Designing a minibinder against the Veg protein

The target is Veg, a small protein from the bacterial phylum Bacillota. The site is a patch of beta strands with adjoining loops, and a 73-residue minibinder lays two helices across it.

Target sequence, possibly a single domain of the protein: MKRSEALTAIRNEVEEIIGKKVQLKADKGRKRIVTREGYIESTFPNLFTVRVTNDFDENLTVSYTYSDVLTSTVQIKVVS

Starting binder: MSEFEREKEEFGLEIGRYAIFLLRLYHRTGSRKVFRAHQRLLDILKEVVGDISPEELEEYKRQVEEVMRRVLQ

In silico complex, binder last:
Amino acid sequence: MKRSEALTAIRNEVEEIIGKKVQLKADKGRKRIVTREGYIESTFPNLFTVRVTNDFDENLTVSYTYSDVLTSTVQIKVVS
Amino acid sequence: MSEFEREKEEFGLEIGRYAIFLLRLYHRTGSRKVFRAHQRLLDILKEVVGDISPEELEEYKRQVEEVMRRVLQ
Repeated sequence: MKRSEALTAIRNEVEEIIGKKVQLKADKGRKRIVTREGYIESTFPNLFTVRVTNDFDENLTVSYTYSDVLTSTVQIKVVS
Repeated sequence: MSEFEREKEEFGLEIGRYAIFLLRLYHRTGSRKVFRAHQRLLDILKEVVGDISPEELEEYKRQVEEVMRRVLQ
């Protein structure tokens, strides 16, 4: 499968879960895994956003790229 | 697709590339200024992908240029 086709497939999967609660595990390097929970908020051609529910800040939004998902730098699990 | 719709699409991709660049810069530096610029670009991108006029598109182009100028200086 071409990289571009894999990225498109990931975008389609993320689009299908807009508004759903997700857990994101992000590899920050040096064996640090940061876990966040939130809702898939918006998708754009090259990135998507998550509204984080576990932070106490003013409706914090975090961004990830589809490449981050492809490389498993971030792993997404729908939580229901 | 009209020329205006194509211009909107191309500009949206450009904003996305800048936003990804700033996000990565933020992760390297921890700069609040960089994070705020990244968030501002996301706000603009949300507008640009929506139903906007050619005049609004030109104004958003100026705003993106200003965001990038300020954050990189």

All structures and changes in binding described here come from computation, not from experiment.

At the start, binder helix 1 rests Leu13 on target Pro45, Ile20 on target Asn46 and Thr65, and Leu23 on target Ser63. From helix 2, His38 hydrogen bonds to target Ser63, and Gln39 to the backbone of target Thr61. Binder Leu45, Lys46 and Val49 gather around target Phe44, and Lys46 also forms a salt bridge with target Glu41.

1. Mutating glycine 16 to glutamate and phenylalanine 35 to histidine gives a variant that underperforms the starting design in silico. Binder Gly16, on helix 1, lies just beside target Asn46 and Leu47, while Phe35, on helix 2, grazes target Leu60 and Thr61. The variant cannot be placed reliably, so its contacts are unknown. A charged side chain may fit poorly where glycine had none, but either mutation could be responsible, and neither is kept.

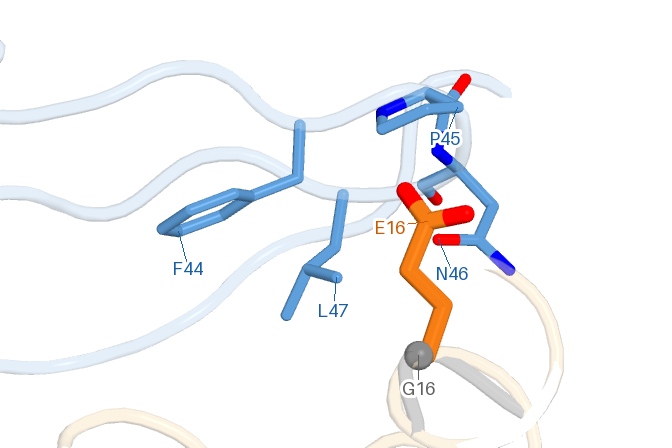
Glycine 16 to glutamate, overlaid on the earlier pose near target Phe44, Pro45, Asn46 and Leu47, with the old side chain gray, the new one orange and target residues blue. Throughout, dashed lines are the polar contacts of just the one model drawn; some don't hold up in repeat predictions, and the text doesn't count them.

2. With arginine 24 to alanine and glutamine 39 to arginine, predicted binding stays about level. Binder Arg24 only brushes target Thr65 and Asp68, and alanine makes no lasting contact. Arg39 lies against target Thr61 but gives up glutamine's backbone hydrogen bond. Elsewhere, binder Leu42 gains packing on target Leu47 as Val49 loses it on target Phe44. These exchanges may cancel out, and the starting design stays.

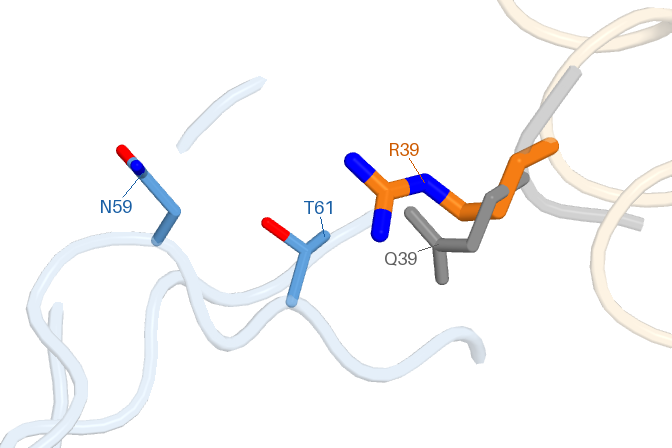
Glutamine 39 to arginine, with target Asn59 and Thr61.

3. Changing leucine 13 to proline and arginine 17 to valine is expected to hurt badly. In the starting design, Leu13 covers target Pro45 and Arg17 just reaches target Asn46, but the variant has no dependable pose. Proline lacks the backbone NH that a helix uses for hydrogen bonding, and valine is a mediocre helix former, so the pair may distort helix 1. Both are dropped.

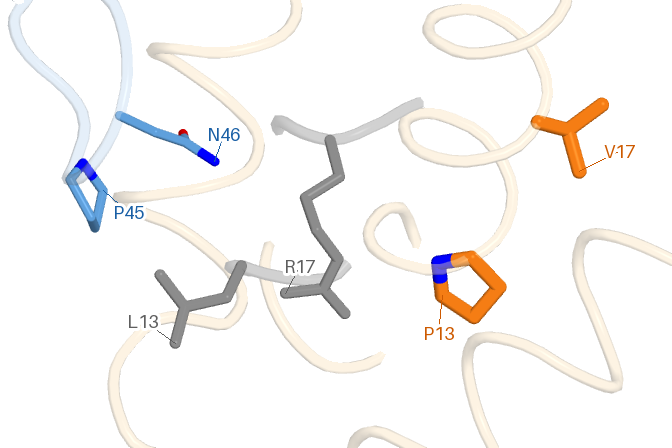
Leucine 13 to proline and arginine 17 to valine, overlaid on the earlier pose beside target Pro45 and Asn46.

4. The variant carrying isoleucine 20 to lysine and leucine 42 to threonine underperforms by a wide margin in silico and is discarded. Binder Ile20 sits against target Asn46 and Thr65, and Leu42 lightly touches target Leu47, Thr49 and Ser63. No clear binding arrangement emerges afterward. Both mutations make the binding face more polar, which plausibly makes it costlier to bury.

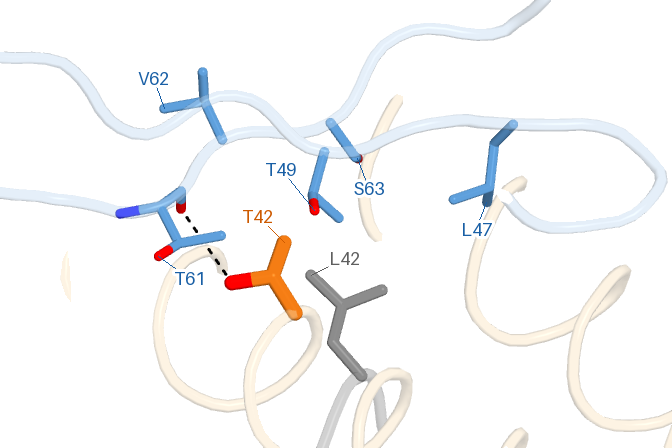
Leucine 42 to threonine, facing target Leu47, Thr49, Thr61, Val62 and Ser63.

5. On its own, glutamate 3 to arginine is expected to make little difference. Neither side chain at this early position in helix 1 holds a contact with the target, which probably explains why even a charge reversal is tolerated. The mutation is not carried forward.

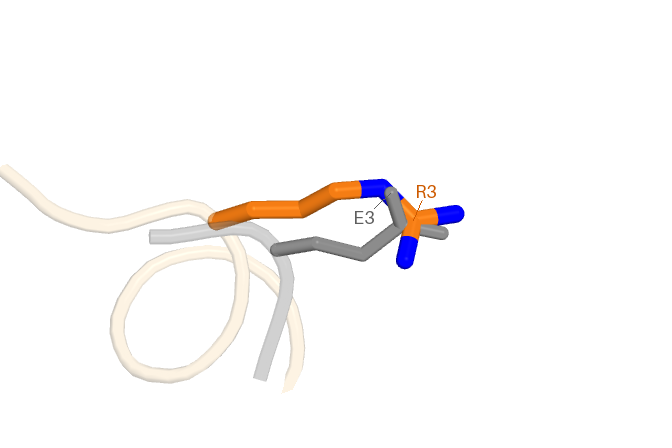
Glutamate 3 to arginine, with no target residue near enough to draw.

6. Together, isoleucine 20 to tryptophan and arginine 24 to asparagine underperform severely in silico. They replace the binder's packing against target Asn46 and Thr65 and its glancing contact with target Asp68, and leave no trustworthy pose. Since position 24 accepts alanine in variant 2, the bulky tryptophan is the likelier cause, though asparagine may also weaken the helix. Neither is retained.

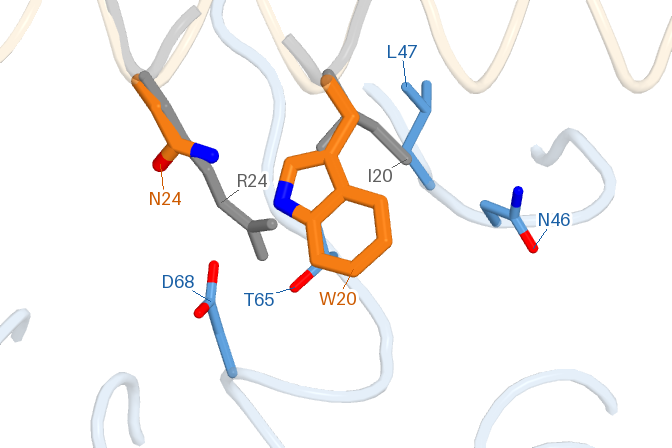
Isoleucine 20 to tryptophan and arginine 24 to asparagine, with target Asn46, Leu47, Thr65 and Asp68.

7. Pairing glycine 16 to serine with histidine 27 to aspartate roughly matches the best design so far in silico. Binder Ser16 skims the target from Phe44 to Leu47, suggesting room for a small side chain. Where His27 hardly meets target Lys28, Asp27 packs against it and forms a salt bridge, and binder Arg24 gains one with target Asp68. The added contacts bring no clear benefit, perhaps because pairing charges costs them favorable contact with water. The starting design remains in place.

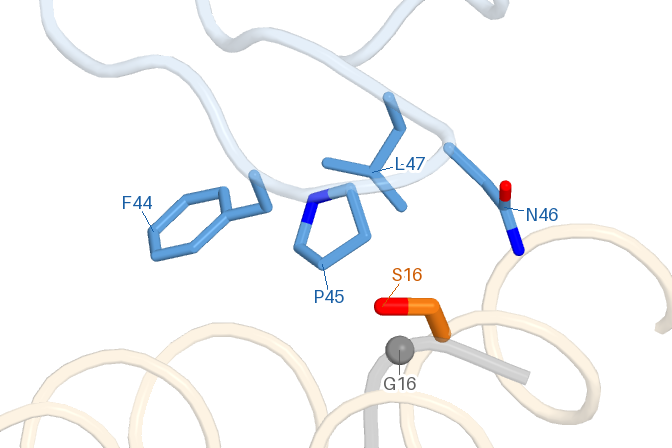
Glycine 16 to serine, alongside target Phe44, Pro45, Asn46 and Leu47.

8. Histidine 27 to tryptophan plus leucine 45 to arginine is expected to hurt a great deal, and both are set aside. Binder His27 has only a marginal contact with target Lys28, whereas Leu45 lies on the ring of target Phe44. The variant's position on the target is uncertain. Putting a charge into that hydrophobic contact is a reasonable suspect, but the tryptophan's share cannot be separated.

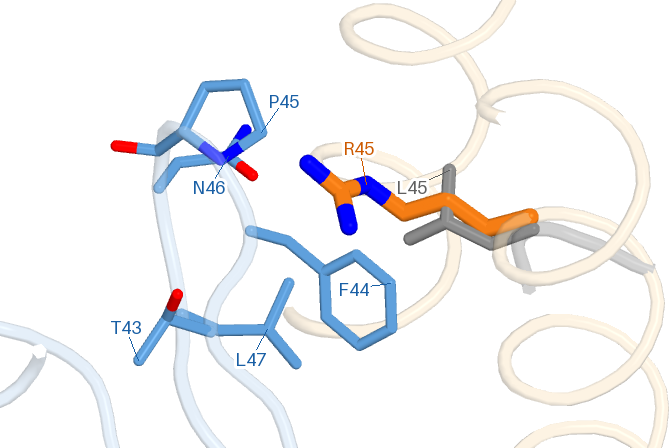
Leucine 45 to arginine, overlaid on the earlier pose near target Thr43 through Leu47.

9. Combining glycine 16 to glutamate with arginine 40 to threonine underperforms in silico and is not adopted. Binder Arg40 has no stable target contact to lose, Gly16 sits by target Asn46 and Leu47, and the variant finds no convincing pose. This variant shares Glu16 with variant 1, while serine is tolerated in variant 7, so glutamate's size or charge looks like the problem.

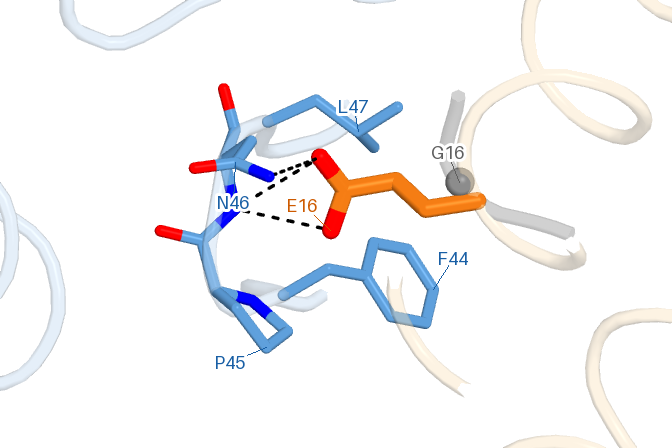
Glycine 16 to glutamate, next to target Phe44, Pro45, Asn46 and Leu47.

10. The mutations arginine 24 to asparagine and leucine 42 to methionine are expected to hurt. Both original residues touch the target only lightly, Arg24 at Thr65 and Asp68, and Leu42 at Leu47, Thr49 and Ser63. With no reliable structure for the variant, the contacts do not explain the loss. The starting design is still the best so far.

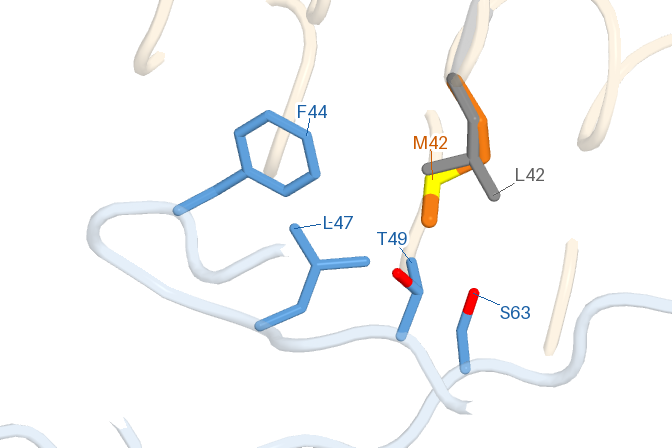
Leucine 42 to methionine, overlaid on the earlier pose with target Phe44, Leu47, Thr49 and Ser63.

11. A variant with glycine 16 to phenylalanine and leucine 42 to histidine heavily underperforms in silico and is rejected. These binder positions approach target Leu47 from different helices. A large ring at one and a polar ring at the other may crowd that region, although no well-defined pose is available to confirm it.

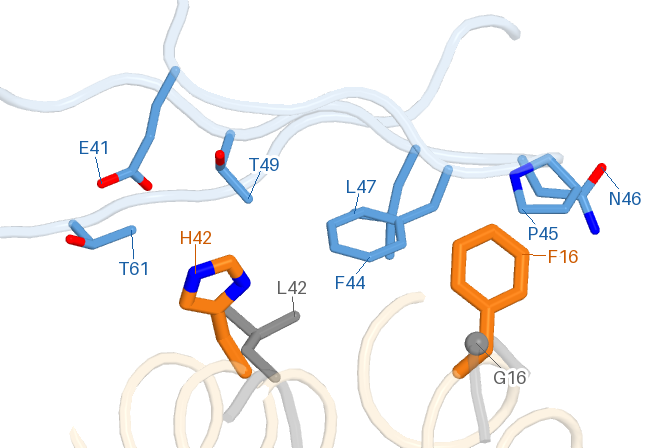
Leucine 42 to histidine and glycine 16 to phenylalanine, with target residues including Phe44, Asn46, Leu47 and Thr49.

12. Changing histidine 38 to asparagine and leucine 45 to tyrosine outperforms the starting design in silico. Binder Asn38 loses histidine's hydrogen bond to target Ser63. Tyr45, however, keeps the packing on target Phe44, extends it to Pro45 and hydrogen bonds to Asn46. The backbone of binder Leu13 also bonds to target Asn46, while binder Ile20 stops packing there. Tyrosine probably supplies the gain, since a ring tipped with a hydroxyl suits a hydrophobic patch beside a polar residue. Both mutations enter the best design so far.

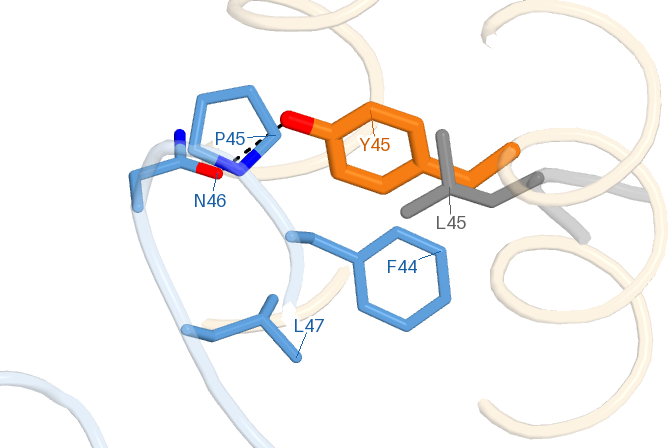
Leucine 45 to tyrosine, with target Phe44, Pro45, Asn46 and Leu47.

13. The single mutation tyrosine 45 to phenylalanine is expected to hurt sharply. Phenylalanine retains a ring that could cover target Phe44 and Pro45, yet the binder no longer settles into a clear pose. Only the hydroxyl is removed, which points to the hydrogen bond with target Asn46 as important in this design. Tyr45 stays.

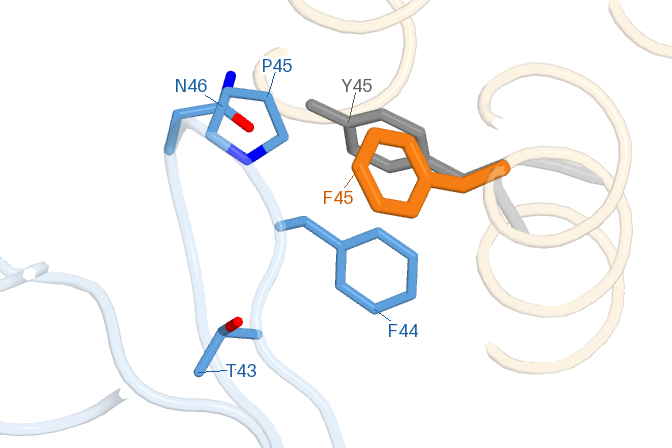
Tyrosine 45 to phenylalanine, overlaid on the earlier pose by target Thr43, Phe44, Pro45 and Asn46.

14. In silico, isoleucine 20 to tyrosine greatly underperforms the best design so far. Binder Ile20 now nestles against target Leu47 and Thr65, and with tyrosine the complex cannot be modelled with confidence. This isolates position 20 and agrees with the lysine and tryptophan variants: the space appears to suit a compact aliphatic side chain. Isoleucine is kept.

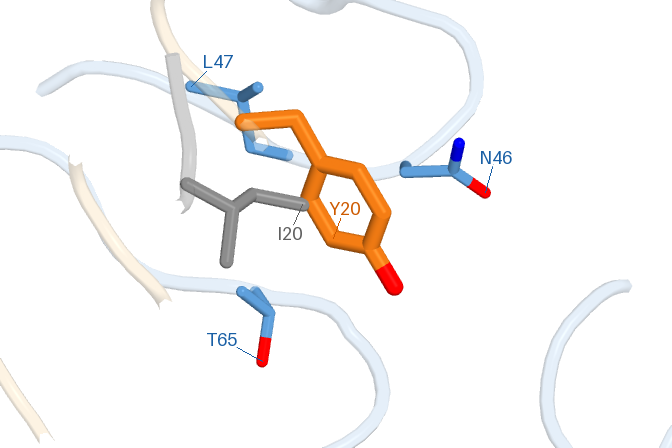
Isoleucine 20 to tyrosine, near target Asn46, Leu47 and Thr65.

15. Mutating phenylalanine 35 to tyrosine is expected to help substantially. Binder Phe35 merely grazes target Thr61, whereas Tyr35 lies against target Leu60 and hydrogen bonds to the Thr61 backbone. The added hydroxyl seems to anchor the ring on this strand. Elsewhere, binder Ile20 picks up target Ser63, and Lys46 loses its packing on target Phe44. Tyr35 joins Asn38 and Tyr45 in the best design so far.

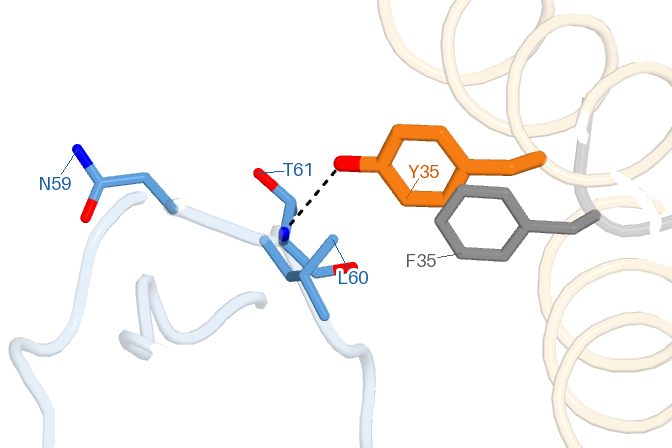
Phenylalanine 35 to tyrosine, with target Asn59, Leu60 and Thr61.

16. Reverting tyrosine 45 to leucine underperforms drastically in silico, so tyrosine remains. Leucine has neither the ring that spans target Phe44 and Pro45 nor the hydroxyl for Asn46, and the variant has no credible pose. The starting design does dock with Leu45, but it also has His38 bonded to target Ser63. Without that bond, the binder may depend more heavily on Tyr45.

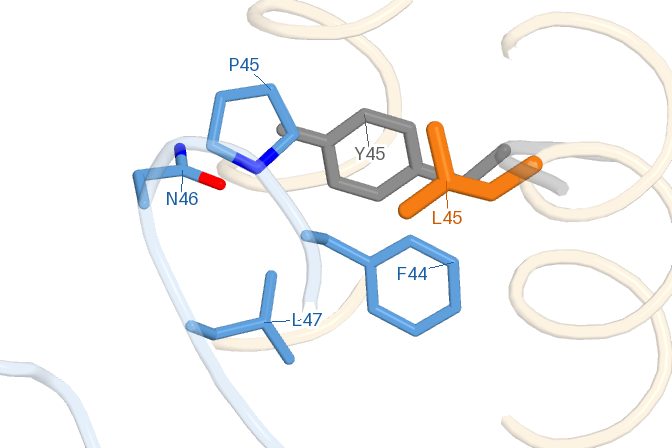
Tyrosine 45 to leucine, beside target Phe44, Pro45, Asn46 and Leu47.

17. With asparagine 38 to histidine and valine 49 to leucine, the variant far outperforms the best design so far in silico. Where Asn38 makes no lasting contact, binder His38 restores the hydrogen bond to target Ser63 and leans on Thr61. Val49 packs only against target Pro45, while the longer Leu49 reaches Phe44 as well. Binder Ile20, Leu42 and Lys46 also gain packing on target Tyr64, Leu47 and Phe44, respectively. Either mutation could contribute, and both are kept.

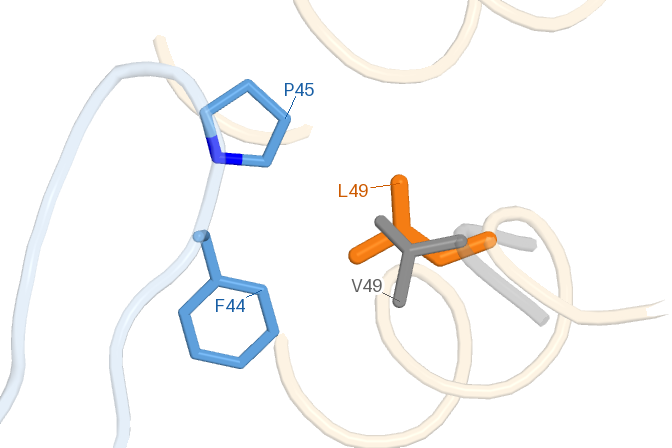
Valine 49 to leucine, with target Phe44 and Pro45.

The overall best design is variant 17, which is predicted to bind far better than the start. Its net mutations are phenylalanine 35 to tyrosine, leucine 45 to tyrosine and valine 49 to leucine.

Final binder: MSEFEREKEEFGLEIGRYAIFLLRLYHRTGSRKVYRAHQRLLDIYKEVLGDISPEELEEYKRQVEEVMRRVLQ

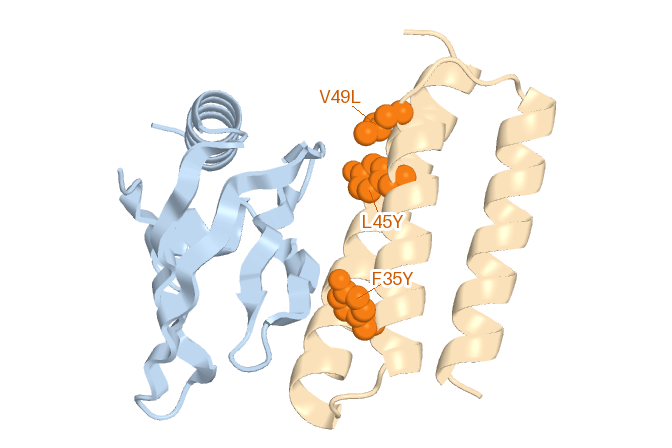
The whole final complex, with the target pale blue, the binder pale orange and the side chains that differ from the start as orange spheres.

Against this target, the predictions favor a hydrophobic face with well-placed hydrogen bonds. The clearest preferences are for tyrosine at binder position 45, covering target Phe44 and Pro45 and bonding to Asn46, and at position 35, resting on target Leu60 and bonding to the Thr61 backbone. Phenylalanine is a poor substitute at both. Binder His38, bonded to target Ser63, and Leu49, over target Phe44 and Pro45, are favored as a pair. In the middle, binder position 20 is best served by isoleucine among the residues tried, with Leu13, Leu23, Leu42 and Lys46 completing the packing.

The predictions argue against a large aromatic residue at binder position 20. Less firmly, because the evidence comes from paired mutations, they disfavor positive charge at 20 or 45, glutamate or phenylalanine in place of a small residue at 16, proline at 13, and replacing Leu42. Variants that add salt bridges or reverse a charge away from the site show no clear predicted gain.